Interviewer: A lone phenylalanine sits just past a strand of the target, the only aromatic residue at this site on an Lrp/AsnC family transcriptional regulator from Streptomyces.

The target sequence is: MTDSVTLDPIDLEILRVLQNDSRTTNRDLATAVGVAPSTCLDRVARLRRTGVILGHELRLDPAKLGRGLEALLSVQVRPHRRELISPFVARIRALPETRALFHLTGPDDYLVHVAVTGTSDLQRLVIDEFTSRREVARVETRLIFQQWDCGPLLPPVPGA

The starting minibinder is: SESEELINEAKRLGEALYEELKKNATEDIEDSVFARNKEENSIVEFKAEFKDGKASLTKKIHQL

A model of the two together, with the target as the first chain:
């Protein structure tokens, strides 16, 4: 891939504003970053076309949806059961409790972020979908005590 | 306290995992449940393990 994306200060401010409120109108965005509306529209279109902006998503509170208990599950898959990995990944991705799934380079193969309704639901989930499965050699369950949202994603500052 | 509730939840899950392994396990497997104890600045681990044909449940405290 030789097509790098070069972002100038206006592009960065567009990204900062949109990460704070993605429903900002083009007119308001153009005003905030100090350009004509047509310039702003062209810039946003380029950021989407080049893949810097992937889309929009709602941020939801799992507790308000009845999933007030969250956990991280670190999972090791048995080495001699590699043929079960693709079905395992597909199944875990499809669970309504799954918030995220990561394939890791560390001692565990996968990290799964889940949201469940309470401790009985967590017990059911871990037993039924992890511990009892042939491909699973180890599960480490960590209850999430607290988590925070963090600031906007921006490119690193040169020379900093 | 909030830490005590989370530790009790971790304990109950560890116990349920132990019972599952005792009843149904046929291969070596270990399941650990971790909970932070903020008051003691520690991590409590409940480990349910099936090894060499036997199930066990142990508690370990990792001081931070």
């Amino acid at each position: 891939m030789t097509d790098s994306v070069t972002l100038d200060p206006i592009d960065l401010e567009i990204l900062r504003v949109l990460q704070n409120d993605s429903r900002t109108t083009n007119r308001d965005l153009a005003t905030a970053v100090g350009v004509a509306p047509s310039t702003c529209l062209d810039r946003v279109a380029r950021l989407r076309r080049t893949g810097v902006i992937l889309g929009h998503e709602l941020r939801l509170d799992p507790a308000k949806l009845g999933r007030g208990l969250e956990a991280l599950l670190s999972v090791q898959v048995r080495p001699h059961r590699r043929e079960l990995i693709s079905p395992f990944v597909a199944r875990i991705r499809a669970l309504p409790e799954t918030r995220a799934l990561f394939h890791l380079t560390g001692p565990d193969d996968y990290l799964v972020h889940v949201a469940v309704t309470g401790t009985s639901d967590l017990q059911r989930l871990v037993i039924d979908e992890f511990t009892s499965r042939r491909e699973v050699a180890r599960v480490e369950t960590r209850l999430i005590f607290q988590q925070w949202d963090c600031g906007p994603l921006l490119p690193p500052v040169p020379g900093a | 306290s909030e830490s005590e509730e989370l530790i009790n939840e971790a304990k109950r899950l560890g116990e349920a995992l132990y019972e599952e392994l005792k009843k149904n396990a046929t291969e070596d497997i270990e399941d650990s449940v971790f909970a932070r104890n903020k008051e003691e600045n520690s991590i409590v681990e409940f480990k349910a393990e099936f090894k060499d044909g036997k199930a066990s449940l142990t508690k370990k405290i990792h001081q931070l």

How do they meet?

Designer: All structures here are computed, and each change in binding reflects how a structure prediction model rates that variant's interface, not a measurement. The binder's first strand pairs, backbone to backbone, with the target strand running from Ala137 to Leu143. Its first helix lies against the target's helical stretch from Thr119 to Thr131 and reaches that phenylalanine, Phe145. We compare each design with the best so far, called the reference.

Interviewer: What happens on mutating the binder's phenylalanine 34 to leucine?

Designer: Predicted affinity stays about the same, so the start remains the reference. Either side chain at this strand position rests against the target's Glu140 and Arg142. Leucine keeps the backbone hydrogen bond to target Thr141 and loses the one to Leu143, at no apparent cost.

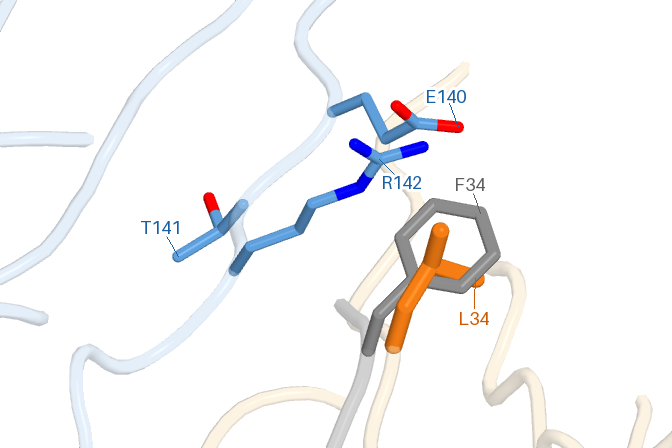
Phenylalanine 34 to leucine, with the old side chain gray, the new one orange, and target Glu140, Thr141 and Arg142 blue. In every panel, a dashed line is a polar contact in that particular model; a bond that most other predictions lack is treated as absent in the text.

Interviewer: And next door, valine 33 to serine?

Designer: That is expected to hurt badly. Valine sits against target Thr141, whereas with serine the model cannot place the binder reliably, so there are no new contacts to read. Valine favors strands and is nonpolar, so a small polar replacement may undermine both the strand and its packing.

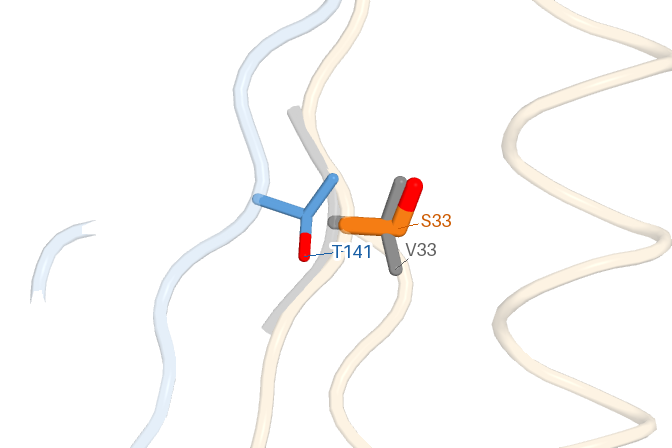
Valine 33 to serine, overlaid on the reference pose beside target Thr141.

Interviewer: In the first helix, what about leucine 13 to lysine?

Designer: This design is far less likely to bind, by the model. Leucine nestles among the target's Leu122, Gln123 and Thr141. The lysine design has no trustworthy bound arrangement, plausibly because a charge would have to give up water to enter that sheltered spot.

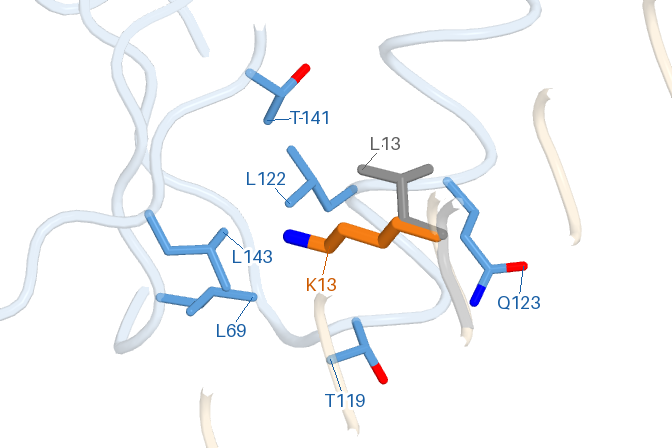
Leucine 13 to lysine, overlaid on the reference pose near target Leu122, Gln123 and Thr141.

Interviewer: How does glutamate 9 to valine fare?

Designer: Predicted affinity increases greatly, and this design becomes the reference. From the helix, glutamate touches only target Thr119, while valine also meets Leu69 and Leu143. Those leucines probably prefer a compact nonpolar neighbor to a carboxylate. Nearby, binder Arg12 gains contact with target Thr119, and binder Leu13 with target Val126. The improvement comes even though binder Glu2 slips away from target Phe145 and binder Glu30 loses its salt bridge to target Arg138.

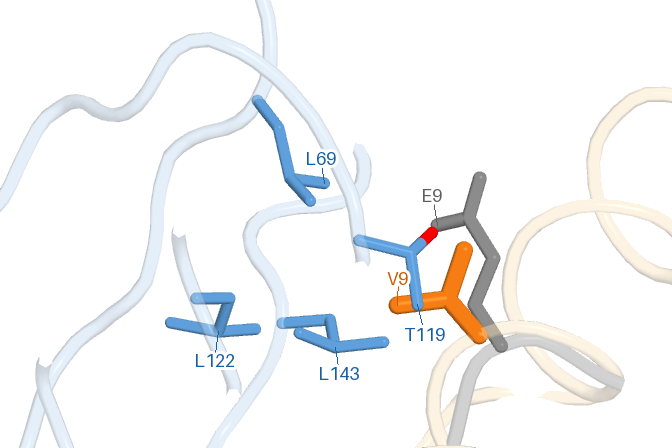
Glutamate 9 to valine, with target Leu69, Thr119, Leu122 and Leu143.

Interviewer: What does aspartate 31 to valine do?

Designer: It is predicted to be very harmful. Both residues, on the binder's strand, touch target Thr131 and Val139, but only aspartate makes a hydrogen bond to Thr131. Losing that bond likely outweighs the new contacts of binder Leu17 with target Val126 and Ile127. Aspartate stays.

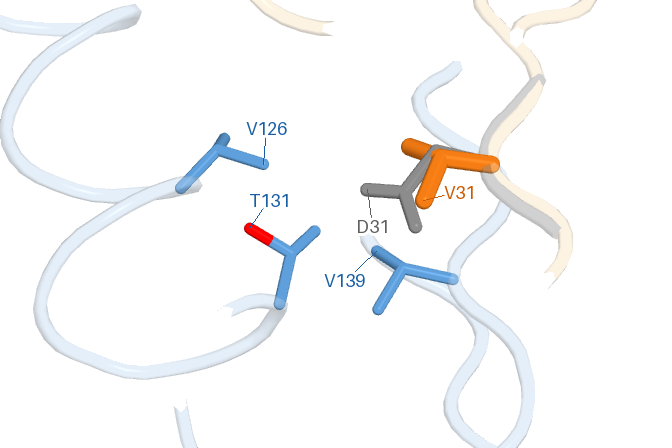
Aspartate 31 to valine, with target Val126, Thr131 and Val139.

Interviewer: Further along the strand, arginine 36 to tyrosine?

Designer: This mutation is expected to help, and it joins Val9 in the reference. Arginine has no consistent partner on the target, while tyrosine lies against Phe145. Its ring presumably covers that nonpolar surface better than a flexible, charged chain does.

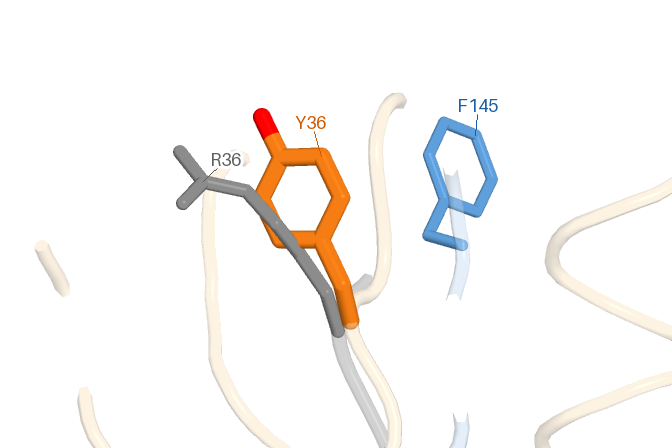
Arginine 36 to tyrosine, beside target Phe145.

Interviewer: What about leucine 13 to tyrosine?

Designer: Predicted affinity decreases sharply. Tyrosine keeps leucine's contacts with target Leu122, Gln123, Val126 and Thr141 and adds a hydrogen bond to Thr141, while new polar contacts appear along the binder's strand. But along the helix, binder Leu6, Val9 and Arg12 lose target Leu69 in the case of Val9, and Leu143 and Thr119 in the case of Leu6 and Arg12 respectively. The bulky ring seems to wedge the helix away, costing more than the added bonds repay.

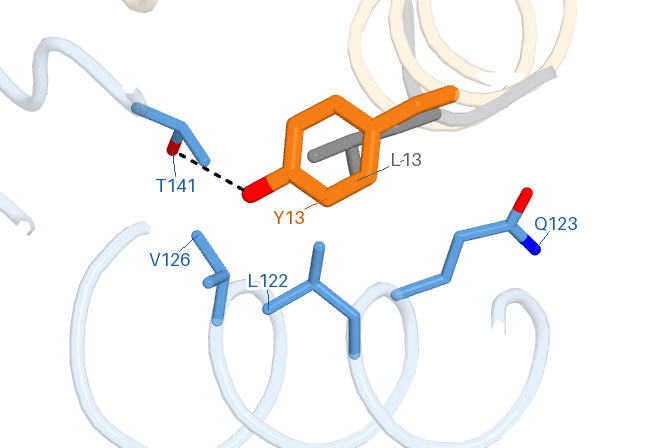
Leucine 13 to tyrosine, among target Leu122, Gln123, Val126 and Thr141.

Interviewer: And tyrosine 36 to leucine?

Designer: That is predicted to be harmless, with no gain, so tyrosine stays. Leucine also reaches target Phe145, which suggests that the position needs nonpolar surface more than an aromatic ring as such.

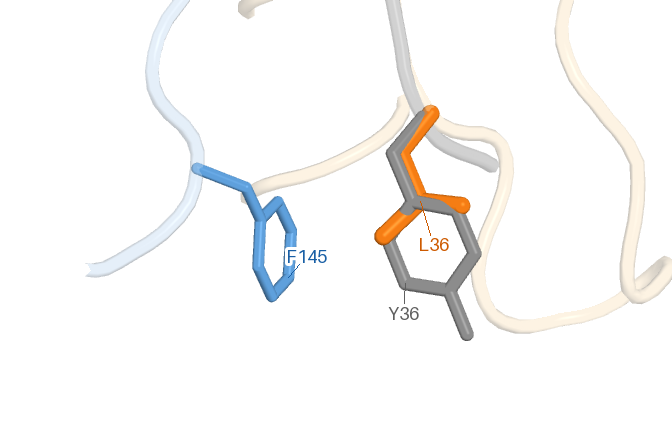
Tyrosine 36 to leucine, beside target Phe145.

Interviewer: In the loop before the strand, glutamate 27 to valine?

Designer: Predicted affinity hardly moves, and the reference stands. Glutamate forms salt bridges with target Arg78 and Arg81, whereas valine only grazes Arg78. Binder Ile29 also loses contact with target Ala137. Salt bridges between loops often contribute little because water competes for the charges, which may be the case here.

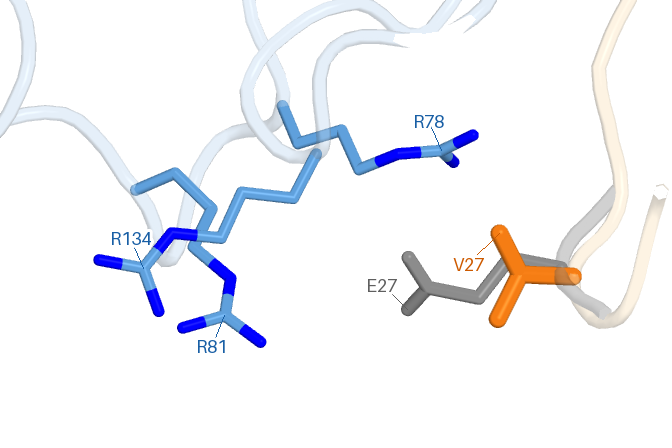
Glutamate 27 to valine, with target Arg78, Arg81 and Arg134.

Interviewer: How about valine 9 to isoleucine?

Designer: The design is about as likely to bind, by the model, so valine is kept. Isoleucine holds on to target Leu69 and Leu143 while dropping Thr119. A slightly larger branched side chain apparently serves those leucines equally well.

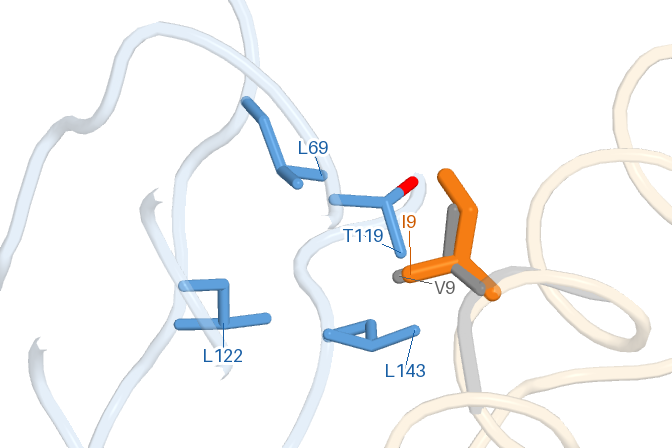
Valine 9 to isoleucine, with target Leu69, Thr119, Leu122 and Leu143.

Interviewer: Later in the helix, glutamate 20 to tyrosine?

Designer: It is predicted to be helpful, and the reference now carries Tyr20 along with Val9 and Tyr36. Glutamate meets only target Ile127, but tyrosine spreads across Ile127, Thr131 and Ser132, and binder Leu17 now touches Ile127 too. A broad ring with a polar tip seems well matched to this partly nonpolar, partly hydroxyl-bearing surface.

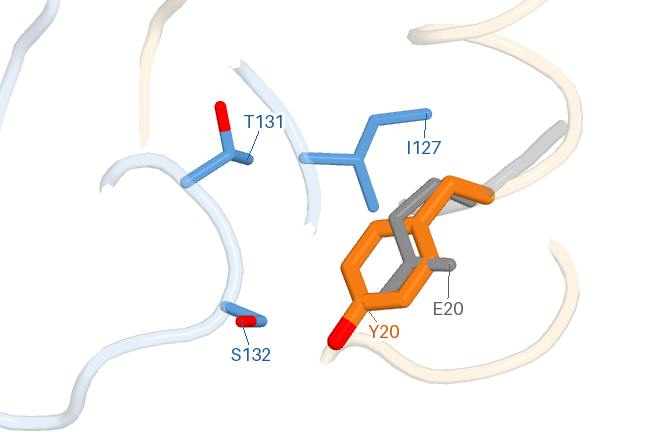
Glutamate 20 to tyrosine, with target Ile127, Thr131 and Ser132.

Interviewer: And its neighbor, leucine 21 to tyrosine?

Designer: That is expected to hurt, so leucine remains. It only brushes target Thr131, and tyrosine makes fuller contact there, but binder Ile29 loses its contact with target Val136. The ring may crowd the beginning of the binder's strand.

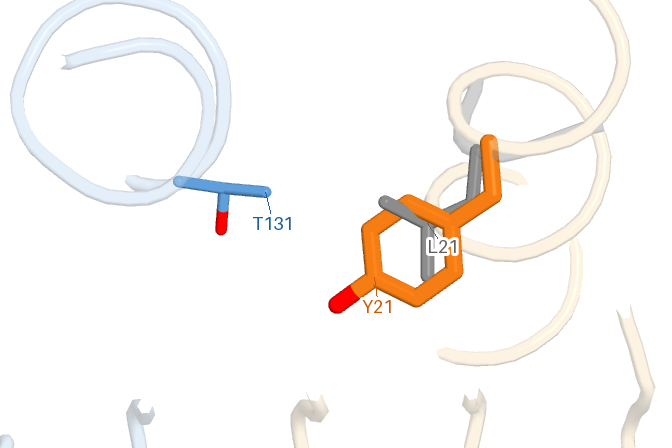
Leucine 21 to tyrosine, beside target Thr131.

Interviewer: What comes of reversing a charge, arginine 12 to glutamate?

Designer: It is predicted to be neutral and is not carried forward. Both residues lean from the helix onto target Thr119, so that contact probably depends on the side chain's carbon stem rather than the sign of its charge.

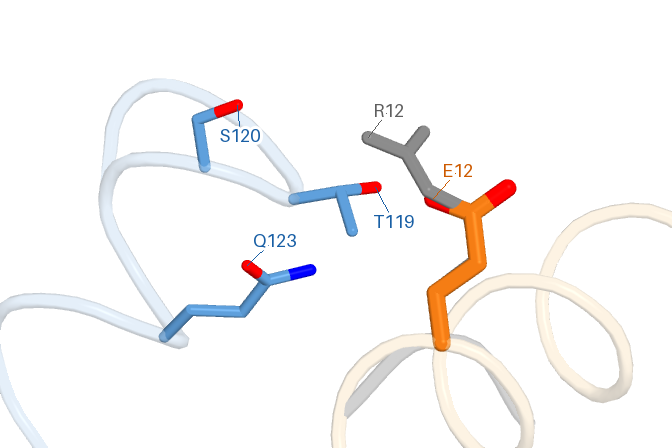
Arginine 12 to glutamate, with target Thr119, Ser120 and Gln123.

Interviewer: What about tyrosine 20 to leucine?

Designer: Predicted affinity decreases. Leucine still touches target Ile127 and Thr131 but falls short of Ser132. Binder Leu17 also loses target Ile127, and binder Val9 loses target Leu69. Being nonpolar seems insufficient here without the ring's reach.

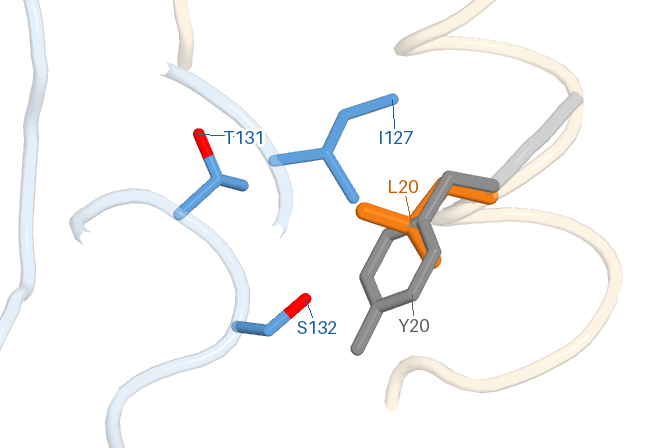
Tyrosine 20 to leucine, with target Ile127, Thr131 and Ser132.

Interviewer: And tyrosine 20 to arginine?

Designer: By the model, that design is much less likely to bind, so tyrosine stays. Arginine makes a hydrogen bond to target Ser132, but of tyrosine's packing partners it keeps only Ile127. A long, charged chain appears to be a poor substitute for a broad face covering the patch.

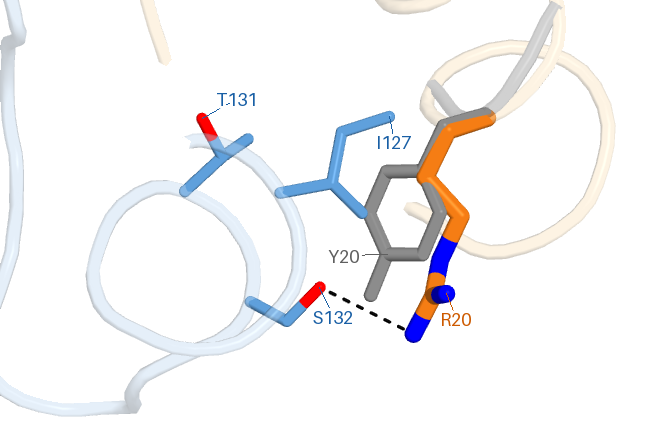
Tyrosine 20 to arginine, with target Ile127, Thr131 and Ser132.

Interviewer: At the start of the helix, glutamate 2 to phenylalanine?

Designer: It is expected to make little difference, and the reference is unchanged. Glutamate scarcely reaches target Phe145, while phenylalanine settles against it. The contacts don't explain why that brings no benefit.

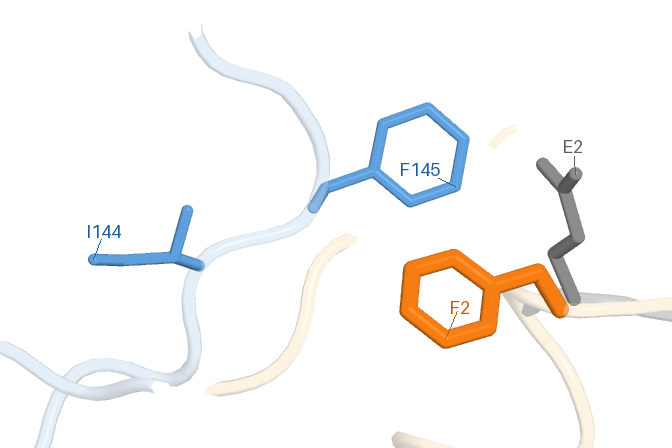
Glutamate 2 to phenylalanine, near target Ile144 and Phe145.

Interviewer: Back on the strand, phenylalanine 34 to lysine?

Designer: Predicted affinity is essentially level, so phenylalanine is retained. Lysine preserves the backbone pairing and the contacts with target Glu140 and Arg142. It adds a salt bridge to Glu140, and binder Glu30 regains one with target Arg138. Again, charge pairs seem to count for little.

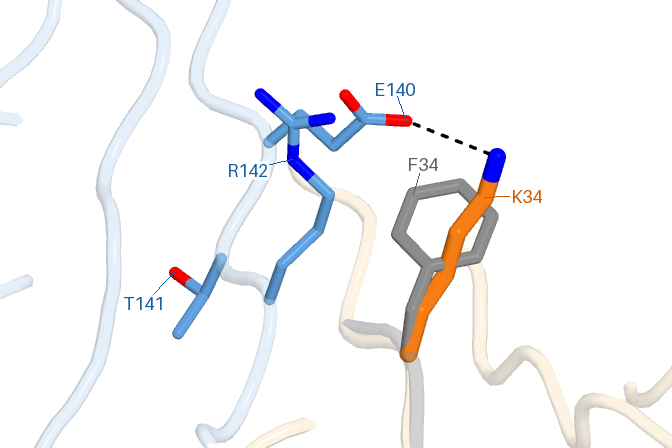
Phenylalanine 34 to lysine, with target Glu140, Thr141 and Arg142.

Interviewer: And phenylalanine 34 to isoleucine?

Designer: This is predicted to be harmless too, without displacing the reference. Like phenylalanine, isoleucine lies against target Glu140 and Arg142 and makes backbone hydrogen bonds to Thr141 and Leu143. With such different side chains tolerated, the position probably works mainly through its backbone.

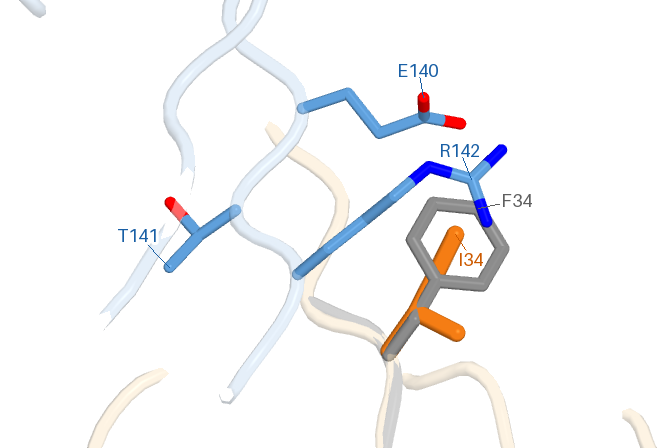
Phenylalanine 34 to isoleucine, with target Glu140, Thr141 and Arg142.

Interviewer: What does valine 9 to tryptophan do?

Designer: It is expected to hurt a great deal. Tryptophan keeps target Leu69 and Thr119 but loses Leu143. Binder Leu6, Arg12 and Leu13 also part from target Leu143, Thr119 and Val126, respectively. The space seems to fit valine or isoleucine, while a double ring pushes the helix off.

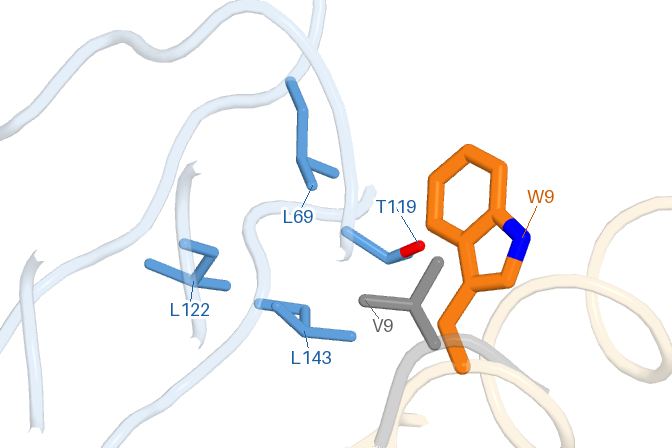
Valine 9 to tryptophan, with target Leu69, Thr119, Leu122 and Leu143.

Interviewer: Which design comes out best overall?

Designer: The one combining glutamate 9 to valine, glutamate 20 to tyrosine and arginine 36 to tyrosine. Its predicted affinity is far above the start's, and its interface is modelled with confidence.

Its sequence is: SESEELINVAKRLGEALYEYLKKNATEDIEDSVFAYNKEENSIVEFKAEFKDGKASLTKKIHQL

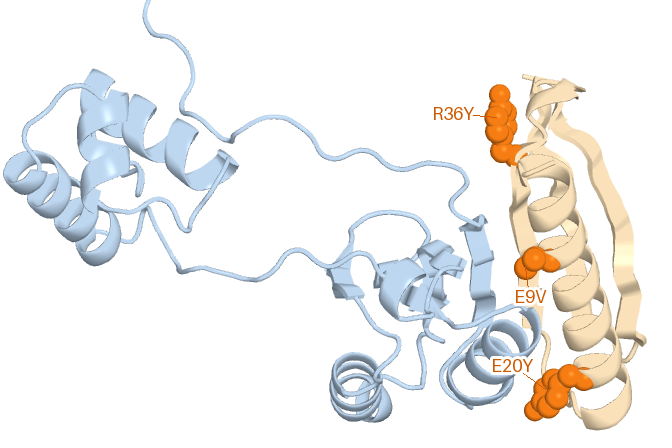
The whole final complex, with the target pale blue, the binder pale orange, and side chains that differ from the start as orange spheres.

Interviewer: So what does this target want from a binder?

Designer: The predictions favor a strand paired with the target's Ala137 to Leu143, beside a closely seated helix. On the binder's helix, they favor valine or isoleucine at position 9 against target Leu69 and Leu143, leucine at 13 against target Leu122 and Val126, and tyrosine at 20 across target Ile127, Thr131 and Ser132. On its strand, they favor aspartate at 31 to hydrogen bond with target Thr131, valine at 33 against target Thr141, and tyrosine or leucine at 36 against target Phe145.

Binder positions 2, 12, 27 and 34 tolerate the replacements tried, and extra salt bridges bring no clear predicted reward. What the model disfavors is a large ring at 9, 13 or 21, the charged residues tried at 9, 13 and 20, leucine in place of the ring at 20, a small polar residue at 33, and giving up the hydrogen bond at 31.